# Designing a minibinder against a Prevotellaceae conserved domain protein

The target is a conserved domain protein from Prevotellaceae, possibly one domain of a longer chain: MNKPYFNYDIAYDVYTKQIKKMAVGSIKRTGIKKIAKPVLLLAVIKGIEDGVFKQNRFEYEQLAEIYEVVFKKYAEIAKQSEYTLPCYPFYHMQTSDFWNLSILTPHSETKTVSPSIAWLKNNIEYAYLDHAFWNMLQQSEYRKRVAEFIVNTKIKTATANSRSLLRMFLGWLLAV

The starting design was a 76-residue minibinder: SLDDPANAGYTPEQLAAEELIYDAVHQGSPEAKRIFEFFVDNKDKLDALSPEARDRVRSAMRKAFFDALAEELAKQ

Here is the predicted structure of the unmutated complex.
């Protein structure tokens, strides 16, 4: 079969572009970027690697446990002063095309301004990735490459703007 | 030394000192944070001051900022 060979390099290019454009908030006035969404995606990858996620189906409770470990791992590097509950990125990552929410019932409310754990339990069954993204992440090499991309573009860069501002301030402050 | 181009020309000692100040401003000292945020919010106004007024404000902010840093470090 020569047509439906899945091209992991094309999928990699598509989804790393979407990850780079993924909307993240800033911690007010400091300019530090929030890491909750990239951490949730890293938690999905870790869950696949660890055999927790055997299907393209991420239930909140299982993902939340992995998320907490991954958030603690990166919080210091990214200077996250507060823990962001995983309910936030679990709901809001749907602003990225690769993240999909399976509604618990046809009549469930699908929008909220501020998702709570209770709201998610009452309205959302699970999250899932685009099929192509999930298929790529079944390959160990691409899990590693995507995880490194997320860390390098969304975690290690979280403080870049705030560090530039601090240098500008110190330069001004110490001028003779 | 990080491979970050933004760190070009900085010694490891300067980067370590900067990291301590960064943590004090963003996580440790509310007063240091307040002074830093005042600069960020008012940079254009500070640049518009006469040289004499700017020197007075800079001197006051310098003293207040480093007093706040010293106080934070003493708590640890």
């Amino acid at each position: 079969m020569n047509k439906p060979y899945f091209n992991y390099d094309i999928a990699y290019d598509v989804y790393t572009k979407q990850i780079k454009k993924m909307a993240v908030g800033s911690i007010k006035r400091t300019g530090i970027k929030k890491i909750a969404k990239p951490v949730l995606l890293l938690a999905v990858i870790k869950g696949i690697e660890d055999g927790v996620f055997k299907q393209n189906r991420f239930e909140y409770e299982q993902l939340a446990e992995i998320y907490e470990v991954v958030f603690k791992k990166y919080a210091e590097i990214a200077k996250q002063s507060e823990y962001t509950l995983p309910c936030y990125p679990f709901y809001h990552m749907q602003t990225s095309d690769f993240w999909n929410l399976s509604i618990l019932t046809p009549h469930s409310e699908t929008k909220t301004v501020s998702p709570s754990i209770a709201w998610l339990k009452n309205n959302i069954e699970y999250a899932y990735l685009d099929h192509a993204f999930w298929n790529m992440l079944q390959q160990s090499e691409y899990r590693k490459r995507v995880a490194e991309f997320i860390v390098n573009t969304k975690i290690k860069t979280a403080t870049a703007n705030s560090r530039s501002l601090l240098r500008m301030f110190l330069g001004w402050l110490l001028a003779v | 030394s990080l491979d970050d181009p933004a760190n070009a020309g900085y010694t490891p000692e300067q980067l370590a000192a900067e990291e301590l100040i960064y943590d004090a401003v963003h996580q440790g000292s509310p007063e240091a944070k307040r002074i830093f945020e005042f600069f960020v919010d008012n940079k254009d106004k500070l640049d518009a001051l006469s040289p004499e007024a700017r020197d007075r404000v800079r001197s006051a902010m310098r003293k207040a900022f480093f007093d706040a840093l010293a106080e934070e470090l003493a708590k640890q």

The site centered on a helical stretch of the target with a hydrophobic face (L165, L166, M168, F169, L170, W172, L173), bordered by R163 and R167. Nearby target loops contributed R29, T30 and K79 to S81. The binder met this surface with three helices and an N-terminal loop.

All structures and outcomes here are computational predictions, not measurements. Each mutant was built on, and compared with, the best design so far, called the baseline.

1. K33R and F39Y left predicted binding about the same. On the binder's second helix, R33 only grazed target T30, while Y39 lay against target M168, F169 and W172 just as phenylalanine had. The starting design remained the baseline.

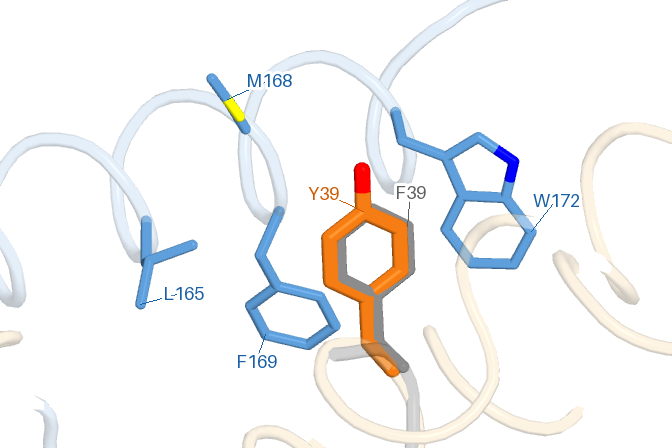
F39Y beside target M168, F169 and W172, with the old side chain gray, the new one orange and target residues blue. Here and below, any dashes link polar atoms that lie close in one sampled model; the text goes by what most predictions agree on, which may be fewer bonds.

2. Y10F with D41E made no real difference in silico. The ring at binder loop position 10 rested on target R167 with or without its hydroxyl. The longer E41 kept the salt bridge to target R29 and added some packing, suggesting that either acid serves there.

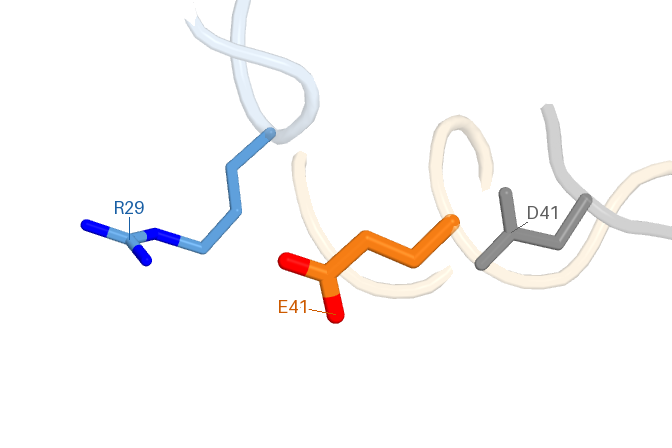
D41E next to target R29.

3. The mutant carrying L46P and F65Y was expected to be a weaker binder. Y65, on the third helix, kept its contacts with target F169, L170 and L173, but P46 lost the leucine's contact with target W172. Proline may have disturbed the second helix, and the added hydroxyl may suit its greasy surroundings poorly.

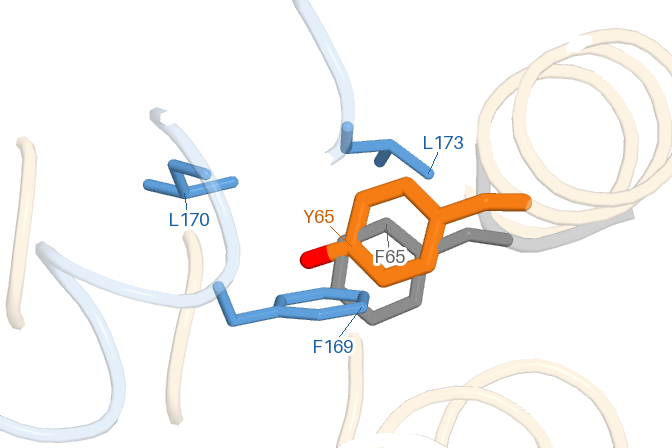
F65Y among target F169, L170 and L173.

4. E18Y and R62W performed on a par with the baseline in silico. On the first helix, Y18 traded a salt bridge to target R167 for broader packing and a hydrogen bond to the backbone of target R163. W62 still touched target L173 but lost the arginine's hydrogen bonds. Gains and losses may have cancelled.

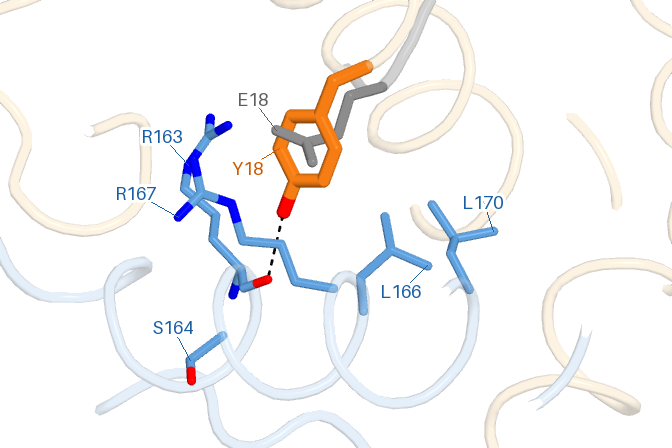
E18Y near target R163, L166, R167 and L170.

5. The calculation was indifferent to R62I with F66L. I62 stayed against target L173 without hydrogen bonding to the backbone there, and L66 no longer reached target L173 or L174. This end of the third helix seemed forgiving.

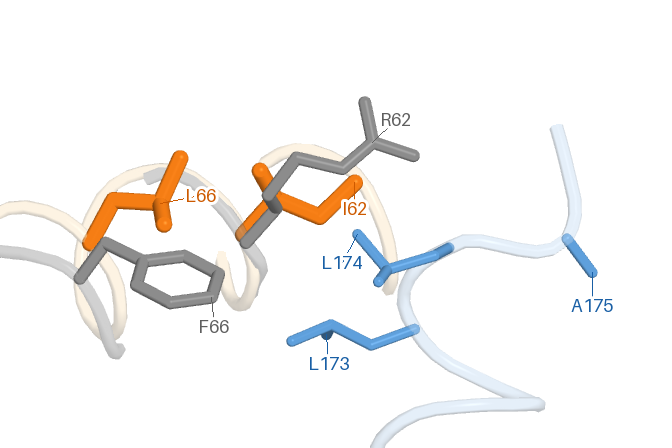
R62I and F66L by target L173, L174 and A175.

6. With D23E and F39Y, predicted binding was essentially unchanged. E23 preserved the salt bridge to target K79, although binder E19 lost its own link to that lysine. Y39 again reproduced the phenylalanine's contacts.

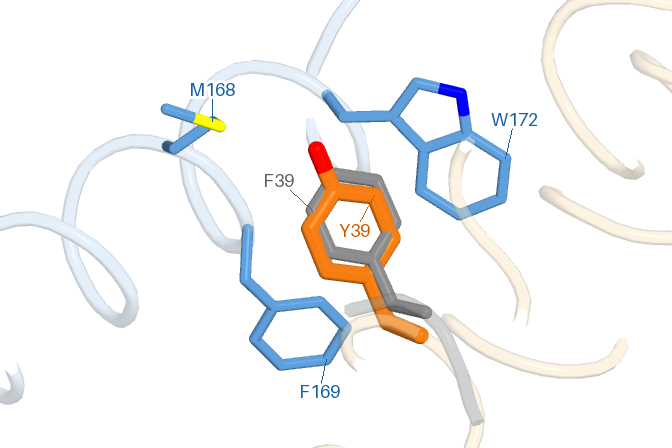
F39Y against target M168, F169 and W172.

7. I21L with F39L underperformed in silico. L21 retained target L170 but lost L166, and neighboring binder Y22 lost its hydrogen bond to target S162 and some packing. L39 touched the same target residues as before, though it may have filled the space less well than an aromatic ring.

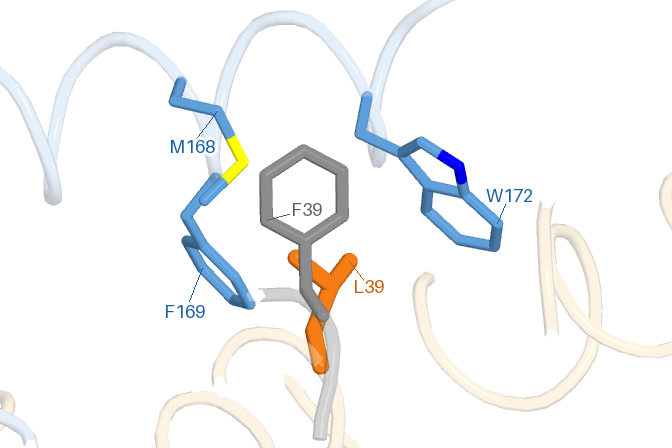
F39L facing target M168, F169 and W172.

8. Y22M and K33R gave stronger predicted binding, and this mutant became the baseline. M22 covered the same target residues as tyrosine (K79, T159, S162, R163 and L166), minus the hydrogen bond to S162. R33 now met target T30 and hydrogen bonded to target S81. Binder H26 also gained target I32 and K79, and binder E18 formed a salt bridge to target R163. Flexible methionine may have let the first helix settle more closely, but neither substitution was tested alone.

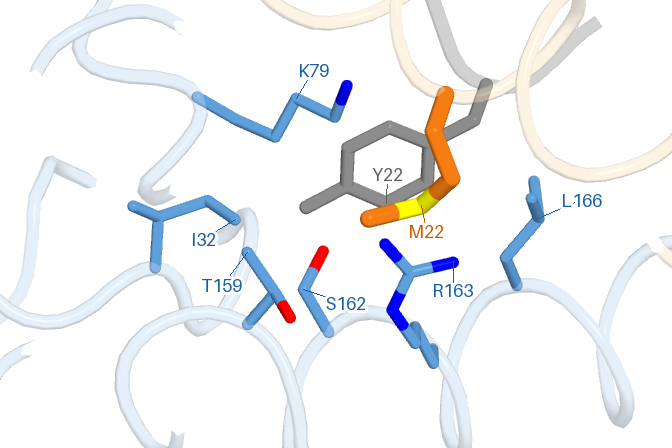
Y22M surrounded by target I32, K79, T159, S162, R163 and L166.

9. R33A with R62H was strongly disfavored by the calculation. A33 touched target R29 but gave up T30 and S81, while binder H26 and Q27 lost contact with target K79. H62 lost the hydrogen bonds to the backbone of target L173 and A175. Since earlier mutants had tolerated that loss, trouble around position 33 is the likelier explanation.

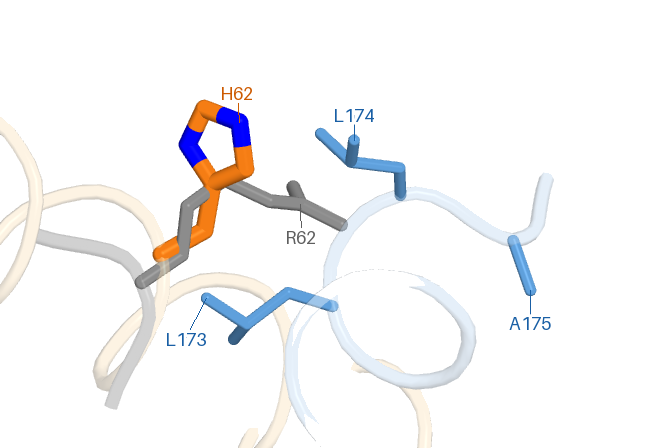
R62H near target L173, L174 and A175.

10. Q27M with F39Y outperformed the baseline in silico and replaced it. Binder Q27 had touched target K79 and hydrogen bonded to the backbone of Q80, whereas M27 lay along target K79, Q80 and S81. Y39 kept the usual contacts. Earlier mutants containing F39Y had been neutral, so the methionine's wider coverage plausibly helped, though the pair was not separated.

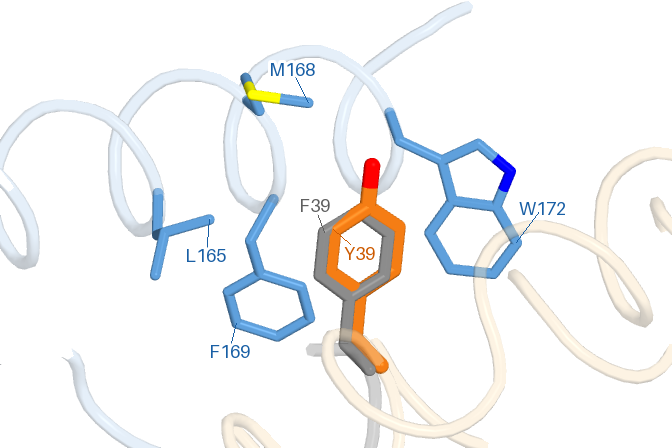
F39Y alongside target L165, M168, F169 and W172.

11. Predicted binding held steady with D47N and L49M, and the baseline stayed. Binder position 47 only brushed target W172 as either acid or amide. Position 49, in the following loop, had no lasting contact with the target before or after.

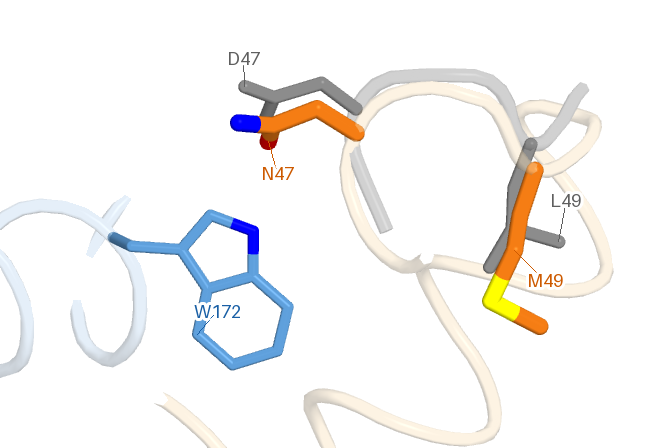
D47N and L49M with target W172.

12. E18L and H26L made predicted binding much weaker. L18 lost the salt bridges to target R163 and R167 and hardly reached L166 and L170. L26 stayed against target T30, I32 and K79 but could not keep the hydrogen bond histidine made to target S162 in the baseline. Unlike the earlier tyrosine at 18, leucine apparently offered little in exchange for the lost charge.

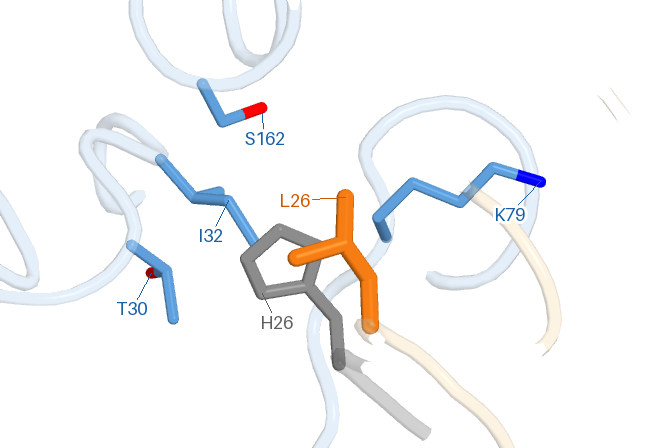
H26L among target T30, I32, K79 and S162.

13. The mutant with E19R and Y39F was expected to be a far weaker binder. E19 had bridged target K79 and R163, while R19 made no stable contact, and binder E18 also lost its link to R163. F39 kept the tyrosine's contacts. Placing a positive charge beside basic target residues was probably the main problem.

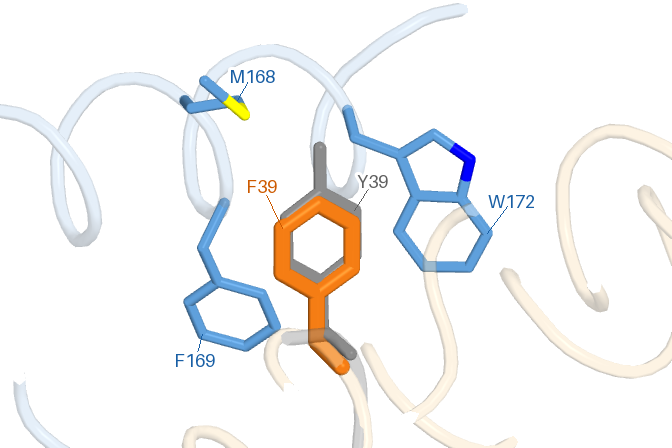
Y39F by target M168, F169 and W172.

14. A6M with E18K was disfavored by the calculation. K18 replaced the salt bridges with a positive charge close to target R167. In the binder's N-terminal loop, M6 lost the backbone hydrogen bond to that arginine, and N7 lost its hydrogen bond too. Repulsion and a loosened loop may both have contributed.

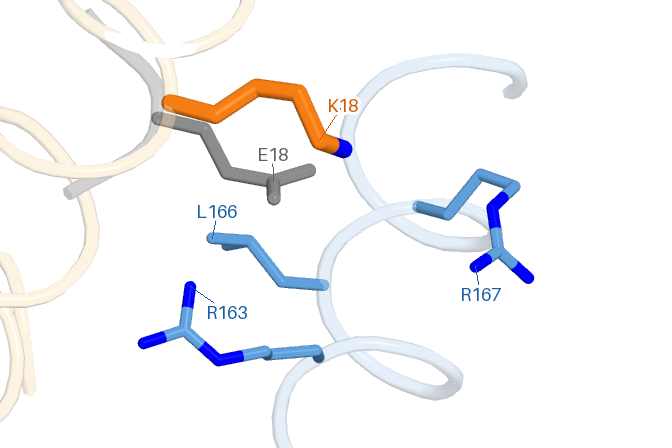
E18K near target R163, L166 and R167.

15. M27T and R33L weakened predicted binding. The short T27 lost the methionine's contacts with target K79, Q80 and S81. R33 touched the target only lightly in this baseline, and L33 merely skimmed target T30, so the lost reach at 27 seems the more likely cost.

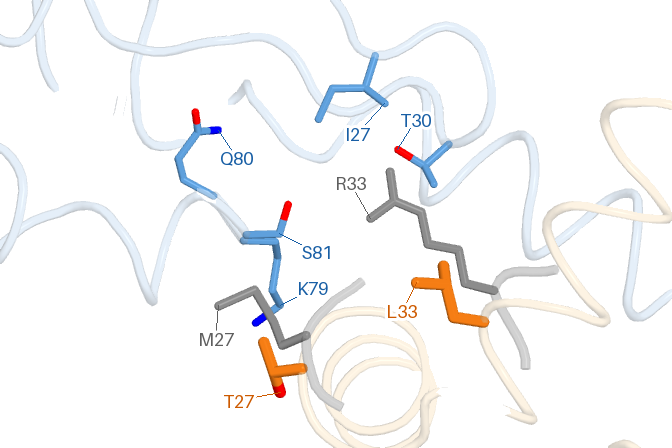
M27T and R33L near target I27, T30, K79, Q80 and S81.

16. R58N with R62M was neither favored nor disfavored by the calculation. N58 stayed against target W172 and hydrogen bonded to the backbone of W172 and L173. M62 exchanged the arginine's hydrogen bonds for added contact with target L174. Positive charge appeared dispensable at these third-helix positions.

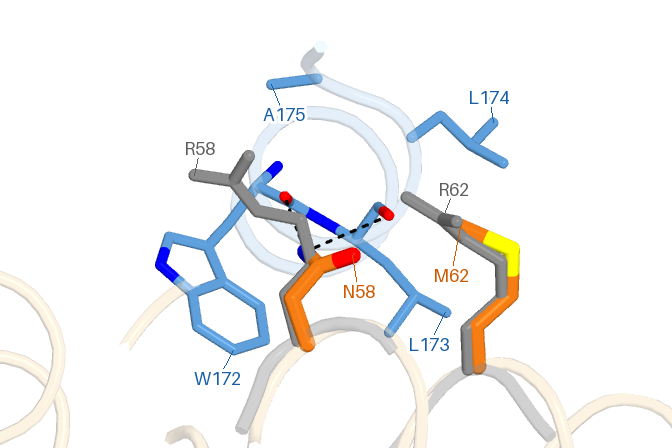
R58N and R62M beside target W172, L173, L174 and A175.

17. H26L with L46Q underperformed in silico. L26 again lacked the hydrogen bond to target S162. Polar Q46 scarcely met target W172, and binder K43 lost contact with target M168. Either substitution could be responsible, since each position had also been changed in an earlier mutant with weaker predicted binding.

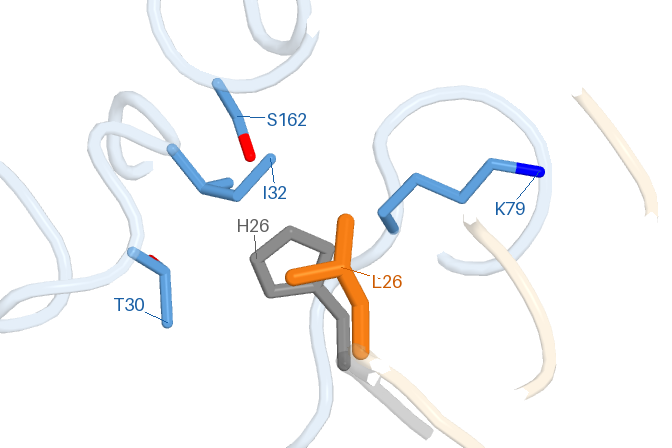
H26L with target T30, I32, K79 and S162.

The best design overall was mutant 10, which carried Y22M, Q27M, K33R and F39Y. Its modelled interface was confident, and its predicted binding was much stronger than the starting design's: SLDDPANAGYTPEQLAAEELIMDAVHMGSPEARRIFEFYVDNKDKLDALSPEARDRVRSAMRKAFFDALAEELAKQ

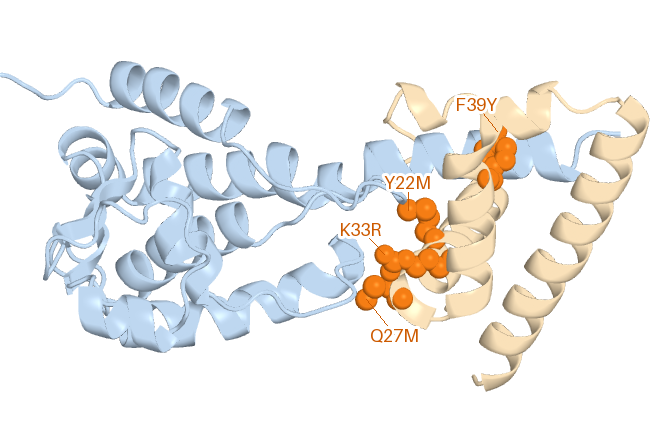
The final complex, with the target pale blue, the binder pale orange and side chains that differ from the start as orange spheres.

What does this target want from a binder? Substitutions came in pairs, so preferences at single positions are inferences. The predictions favor acids facing the target's basic residues: binder E18 and E19 toward R163, R167 and K79, D or E at 23 toward K79, and E37 with D or E at 41 toward R29. They also favor long, flexible methionines at binder positions 22 and 27, with a hydrogen-bonding histidine at 26, to cover the surface between target S162 and the K79 to S81 loop. Arginine at 33 belongs to the favored combination, although its final contacts were slight.

Against the target's hydrophobic face, the predictions favor keeping binder I21, an aromatic ring at 39, L46 and F65, with F36 and M61 as untested parts of the same patch. Binder positions 47, 49, 58 and 66 tolerated the changes tried, as did 62 in most mutants. The calculations argue against positive charge at 18 or 19, leucine at 18 or 26, short side chains at 27 or 33, and proline or glutamine at 46.